Interviewer: The target is diaminopimelate epimerase from Chloroflexota, possibly just one domain of it: MELRLTLASMGNPHAIHWIDADVDQFPLARIGPQVEHHPLFPNRTNFQVVQVLSPEHVRHRVWERGTGITLASGTSASAVCAAGRLTGRTGDSITDSLPGGDLELSWDGQGSVFMTGPAARVFDAEWHEA

The starting design is an 80-residue minibinder: MFVVTADIYEEGDTSIGELYNEDGELIAVIEDDGETKRVRVTNKKFYKLVKEIIAEFFGPYDFSDEDYRLKIEFDDDVDE

Modelled complex:
Amino acid sequence: MELRLTLASMGNPHAIHWIDADVDQFPLARIGPQVEHHPLFPNRTNFQVVQVLSPEHVRHRVWERGTGITLASGTSASAVCAAGRLTGRTGDSITDSLPGGDLELSWDGQGSVFMTGPAARVFDAEWHEA
Amino acid sequence: MFVVTADIYEEGDTSIGELYNEDGELIAVIEDDGETKRVRVTNKKFYKLVKEIIAEFFGPYDFSDEDYRLKIEFDDDVDE
Repeated sequence: MELRLTLASMGNPHAIHWIDADVDQFPLARIGPQVEHHPLFPNRTNFQVVQVLSPEHVRHRVWERGTGITLASGTSASAVCAAGRLTGRTGDSITDSLPGGDLELSWDGQGSVFMTGPAARVFDAEWHEA
Repeated sequence: MFVVTADIYEEGDTSIGELYNEDGELIAVIEDDGETKRVRVTNKKFYKLVKEIIAEFFGPYDFSDEDYRLKIEFDDDVDE
């Protein structure tokens, strides 16, 4: 297996694979467990497949450590937001399109990633500006 | 928080990870043959970052499992 990954830590490990093709054509059920349980990652990792549509919009599929394919993941979306910004693939704010719906994320380069979406219980995070 | 690029591939029974920093510089090569995990750090200036990456992704240092050995080496610098 040969993969190029962005490794990002948001308090937990995320391995991110950026693709130019349609994320729904990526064989996630076959590749996901191989990345999660890869010998190089003895503590396992979450795995993200991300198609960047524009600096403000990505399509995203999630292989969650210990779970497998999930429809939405707040920590996975947060990792993609931070990694996209830090690698120059995205701006500060993105729409992250997951099978479970779109999430809106922003990160100013410091502190917490802020997330809102159509279902507040997917990931509740509130920002209080002083 | 850090972000690194990892090129991961296999040579025979050995898993290899090549790590690049945000500037595109190769900072470490990790090789795991199932018995020993070897980390070659390309310059001592990268070692602090490489330790953070290893701690999060590539090795538990708090092993109750005696199957892993971690070996860290630095490239020789003849002119430095």

Where do they meet?

Designer: Every structure here, and every gain, loss or tie, is a computational estimate rather than a measurement. The binder's first strand pairs with a target strand, with backbone hydrogen bonds from V4, A6 and I8 to target L7, L5 and L3. Binder I8 also reaches the target loop carrying H38, L40 and F41. From the binder's helix, F57 and F58 cover target L7 and F41, while E56 hydrogen-bonds to target S9.

Interviewer: Call the best binder so far the template. How does a variant with F2→R, V3→I, A6→T and P60→E stack up against it?

Designer: Behind it in predicted binding. On the first strand, I3 and T6 reach more of the target, but R2 only grazes target S9, where F2 rested. Binder loop residue 60 loses target P42 and N43. No single substitution can be blamed.

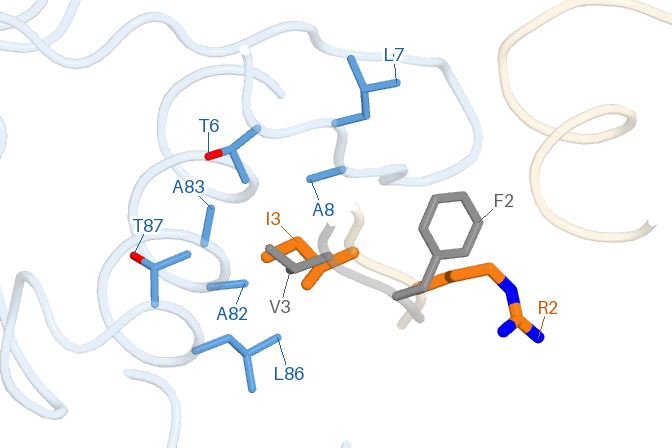
Binder V3→I and F2→R near target T6, A8 and L86, with old side chains gray, new ones orange and target residues blue. In every panel, a dashed line is a polar contact in that particular model; the discussion ignores those that don't recur across predictions.

Interviewer: Do S15→I, I16→Y and E56→H leave the target bound more firmly?

Designer: No, less firmly, by prediction. On the second strand, I15 adds target H38 and P39, while position 16 stays peripheral. H56 keeps the bond to target S9 but leaves P13, and binder I8 and E10 both lose target H38. Those losses may outweigh the gains.

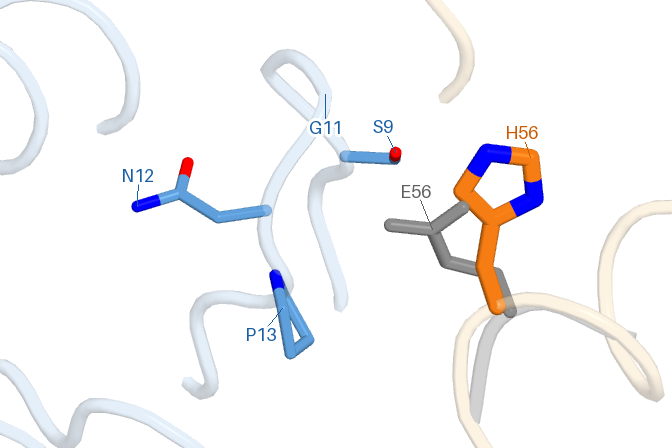
Binder E56→H beside target S9 and P13.

Interviewer: Evaluate the effect of M1→A, A6→P and P60→V on affinity.

Designer: Predicted affinity falls sharply, and the binder cannot be placed reliably, so there are no new contacts to read. Proline is a plausible cause, since it lacks the amide hydrogen that position 6 would use in pairing with target L5. Shortening binder M1, which lay against target M10, A82 and L86, could also matter.

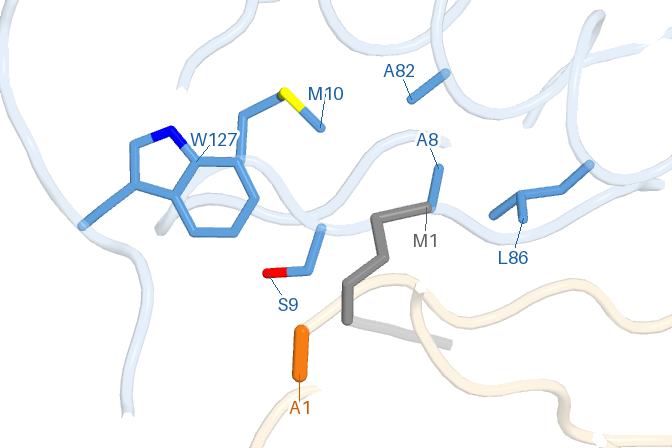
Binder M1→A with target M10, A82 and L86.

Interviewer: What do I30→T, K37→E and F57→M do to affinity?

Designer: They greatly reduce computed affinity. On the fourth strand, E37 loses lysine's hydrogen bond to the backbone of target L40, while position 30 remains marginal. M57 keeps target L7, P13 and F41 but gives up A8 and H14, so a flexible chain may cover this patch less well than a ring.

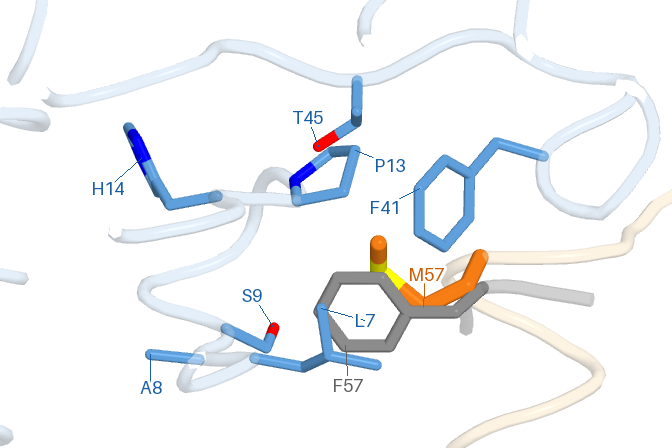
Binder F57→M among target L7, A8, P13, H14 and F41.

Interviewer: Choose one label for F2→V: beneficial, detrimental or neutral.

Designer: Beneficial, as modelled, and this becomes the template. Where F2 leaned on target S9, V2 forms a backbone hydrogen bond with it, extending the strand pairing. Valine's branching near the backbone favors strands, which may explain the gain even though binder I8 and F57 lose target F41.

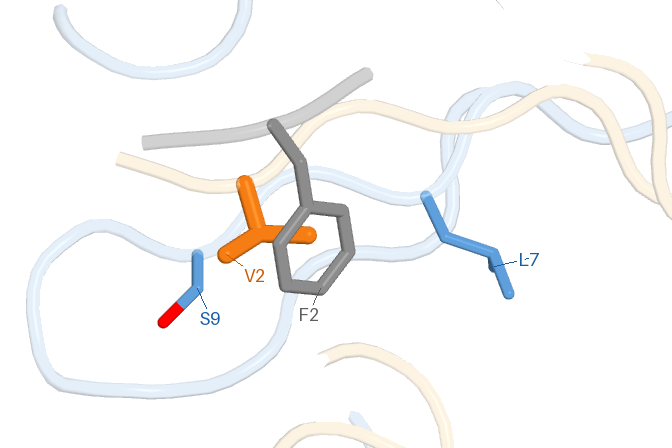
Binder F2→V beside target L7 and S9.

Interviewer: How does F58→Y compare with the template on binding?

Designer: Far behind it in the prediction. The ring keeps target L40 but trades L7 and F41 for P42, and binder G59 loses a backbone bond to target N43. Tyrosine adds only a hydroxyl, so this greasy patch probably has no room or partner for it.

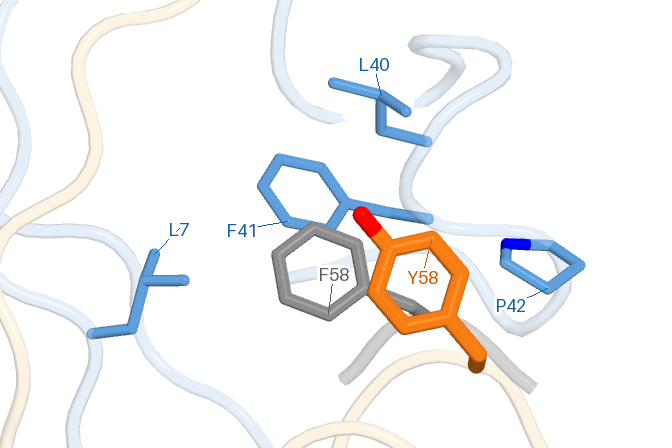
Binder F58→Y among target L7, L40, F41 and P42.

Interviewer: Is the target held more firmly with A6→V, S15→Y, D32→L and E52→R?

Designer: Yes, the predicted hold is firmer, and all four enter the template. V6 keeps its backbone bond and adds packing against target L5. Y15 spreads over target H38, P39 and L40, where serine met only L40, and L32 on the third strand settles against target P39. R52, in the helix, makes no lasting contact. Added nonpolar coverage plausibly outweighs binder E10's lost bond to target H38, though the credit cannot be divided.

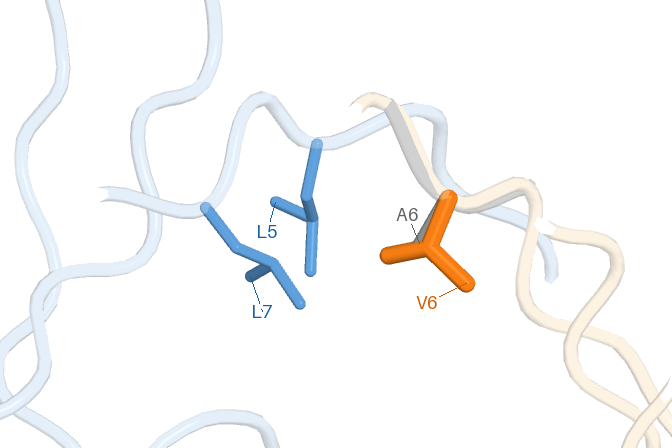
Binder A6→V beside target L5 and L7.

Interviewer: Assess the effect of L32→Y on affinity.

Designer: Computed affinity decreases. Either side chain rests on target P39, and binder I30 and Y61 even gain contacts with that target loop. The contacts don't explain the decline.

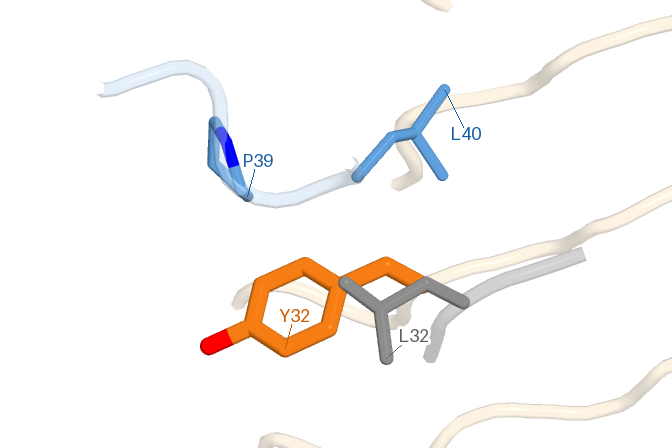
Binder L32→Y near target P39 and L40.

Interviewer: What happens to affinity with E22→V, G24→D and G59→I?

Designer: It is predicted to rise, so these loop substitutions are carried forward. D24 forms a salt bridge with target R4, which glycine did not engage. I59 and nearby Y61 gain backbone hydrogen bonds to target N43, perhaps because replacing a flexible glycine steadies the binder's loop. Position 22 still only skims target L86. Their separate contributions are unknown.

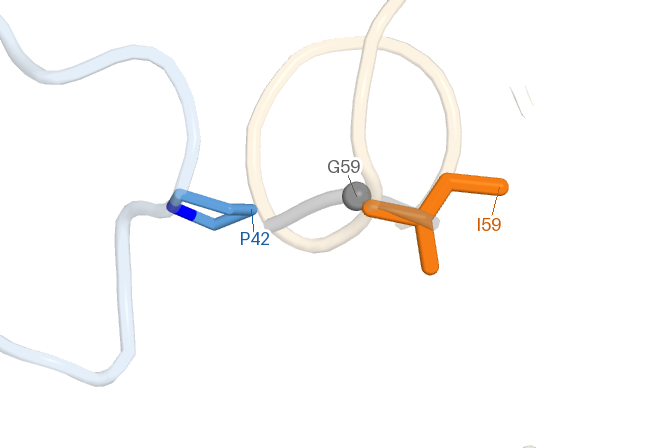
Binder G59→I next to target P42.

Interviewer: Are I8→Y, Y20→Q and L32→I together beneficial, detrimental or neutral?

Designer: Strongly detrimental by prediction, with no dependable bound arrangement. In the template, I8 nestles among target M1, L3, L5, H38 and L40, and tyrosine may be too bulky there. The other substitutions, near target R4 and P39, could contribute.

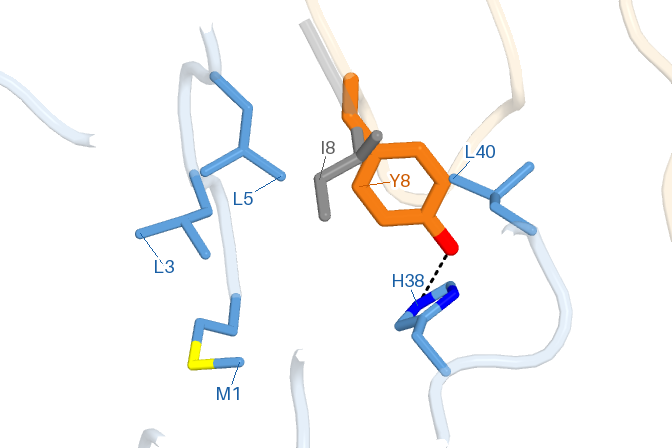
Binder I8→Y with target L3, L5, H38 and L40.

Interviewer: Where does a variant with V3→I, E10→Q, K37→N and P60→L stand against the template?

Designer: Behind it in modelled binding. Q10 loses glutamate's hydrogen bond to the backbone of target M1, I3 trades target A8 for T6 and A83, and N37 falls out of contact. L60 reaches target N43, but binder Y61 loses its bond there. The missing hydrogen bonds may be the cost.

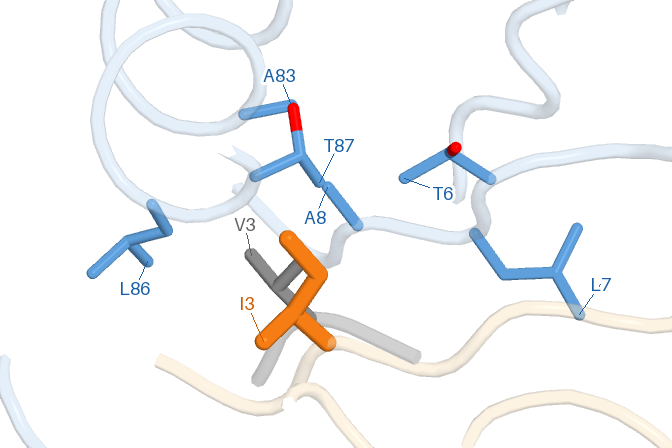
Binder V3→I near target T6, A8, A83 and L86.

Interviewer: Does I8→L leave the target bound more firmly?

Designer: No, about as firmly in the prediction, so I8 stays. Leucine preserves the backbone bond to target L3 and contact with L5 and H38, while exchanging packing on target M1, L3 and L40 for F41. An aliphatic side chain of equal size appears acceptable.

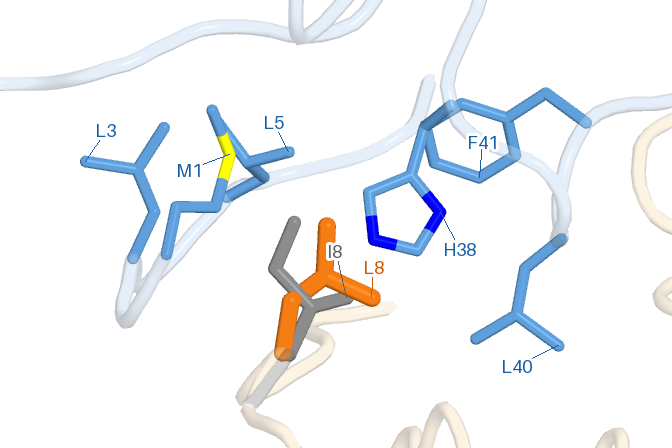
Binder I8→L among target L3, L5, H38 and F41.

Interviewer: Evaluate I8→T, Y20→R and F57→H for their effect on affinity.

Designer: There is no discernible predicted effect, and the template stands. T8 packs less but adds a hydrogen bond to the backbone of target L3, and H57 keeps a ring against target L7, A8 and P13. R20 brings a like charge near target R4, and binder V2 and E56 lose their bonds to target S9. The contacts don't fully explain the tie.

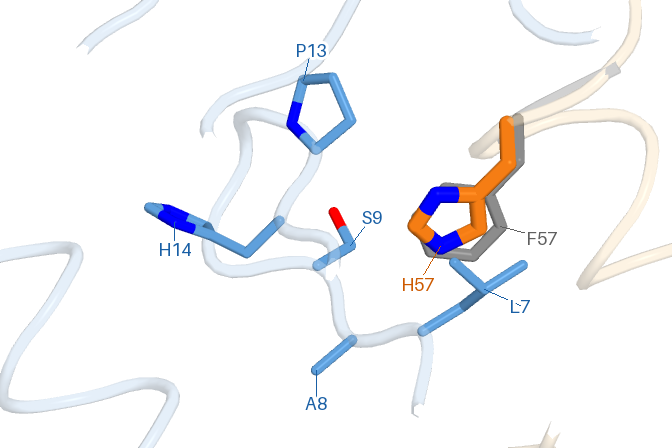
Binder F57→H beside target L7, A8, S9 and P13.

Interviewer: What do E10→M, K37→E and P60→E do to affinity?

Designer: They reduce it, as computed. Methionine's side chain cannot replace the bond to the backbone of target M1, and binder I8 loses target M1 and L5. E37 makes no stable contact, while E60 still meets target P42. That end of the first strand may be loosening.

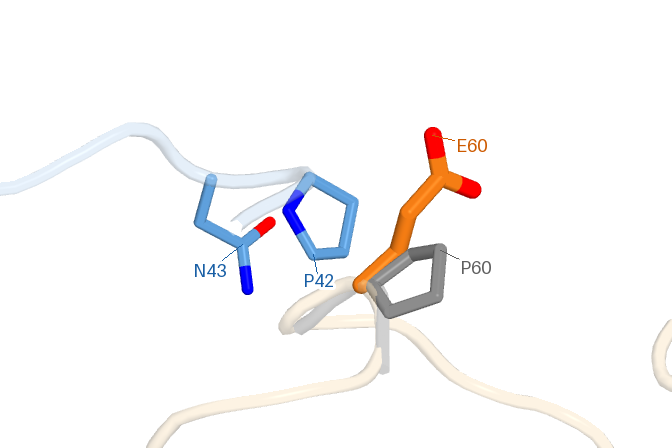
Binder P60→E near target P42 and N43.

Interviewer: Which label fits V4→I, E56→D, F58→L and Y68→L: beneficial, detrimental or neutral?

Designer: Detrimental, in the prediction. I4 keeps valine's contacts, and position 68 stays off the interface. The shorter D56 loses the hydrogen bond to target S9, as does binder V2, and L58 retains target F41 without L7 or L40. Both helix substitutions may simply lack reach.

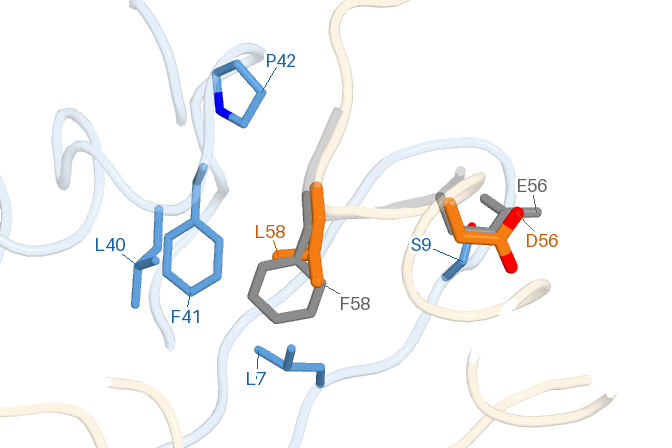
Binder F58→L and E56→D with target L7, S9, L40 and F41.

Interviewer: How does I8→W stack up against the template?

Designer: Far behind it in predicted binding. Tryptophan keeps isoleucine's contacts and adds target E2, V35 and F41, while binder E10 loses its bond to target M1. The large ring probably crowds the site, so touching more need not mean fitting better.

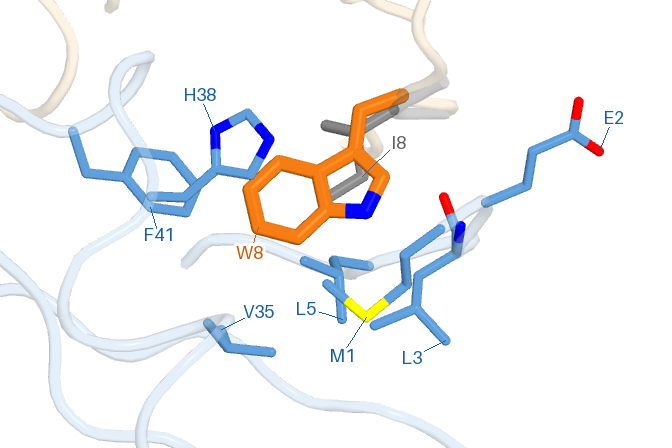
Binder I8→W among target L3, L5, V35, H38 and F41.

Interviewer: Do E10→K, F57→K and Y61→M give a firmer hold on the target?

Designer: No, a weaker one is expected. K57 gains hydrogen bonds to target A8 and S9 but leaves P13. K10 loses the bond to target M1, and binder V2 the one to target S9. M61 keeps its backbone bond to target N43 without tyrosine's packing. The new polar contacts apparently don't compensate.

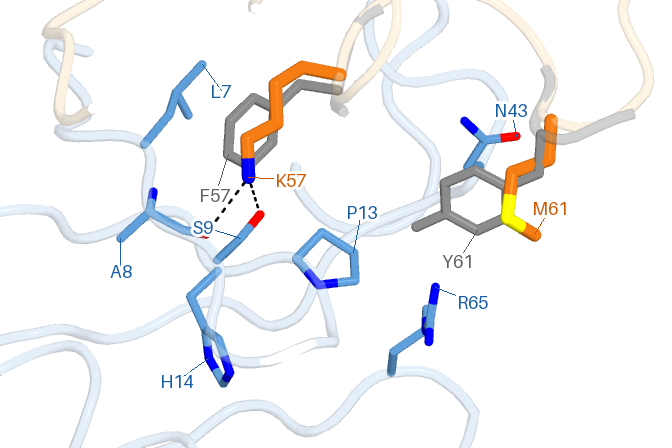
Binder F57→K and Y61→M with target A8, S9, P13 and N43.

Interviewer: Assess the effect of I8→N, E10→I and Y20→F on affinity.

Designer: Modelled affinity drops steeply. N8 hydrogen-bonds to the backbone of target L3 but loses isoleucine's strand pairing and packing. I10 gives up the bond to target M1, and position 20 still only brushes target R4. Together, these changes probably leave the strand's end poorly anchored.

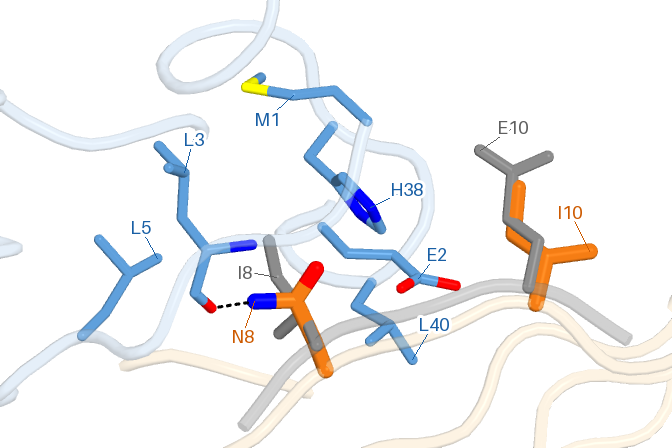
Binder I8→N and E10→I near target M1, E2, L3 and L5.

Interviewer: Which design comes out best overall?

Designer: The one carrying F2→V, A6→V, S15→Y, E22→V, G24→D, D32→L, E52→R and G59→I. It is predicted to bind far better than the start, with a confidently modelled interface.

Its sequence is: MVVVTVDIYEEGDTYIGELYNVDDELIAVIELDGETKRVRVTNKKFYKLVKRIIAEFFIPYDFSDEDYRLKIEFDDDVDE

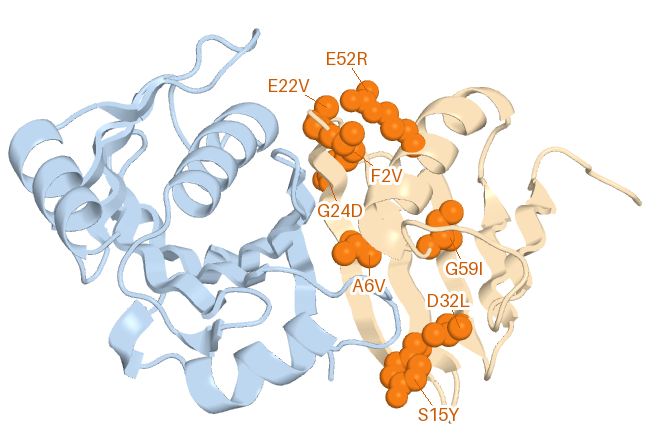
The whole final complex, with the target pale blue, the binder pale orange and side chains that differ from the start as orange spheres.

Interviewer: What does this target want from a binder?

Designer: The predictions favor a strand whose positions 2, 4, 6 and 8 pair with target S9, L7, L5 and L3. Valine suits the first three, and isoleucine or leucine suits position 8, where threonine is tolerated in one combination. Beside the strand, they favor phenylalanine at 58 over target L7, L40 and F41, and probably a ring at 57.

With less certainty, because the substitutions come in groups, they favor Y15 and L32 against the target loop around P39, D24 joining D7 at target R4, glutamates at 10 and 56 reaching target M1 and S9, and backbone bonds from 59 and 61 to target N43.

They argue most directly against tryptophan at binder position 8 and tyrosine at 58 or 32. Grouped substitutions also suggest avoiding tyrosine or asparagine at 8 and proline within the pairing strand.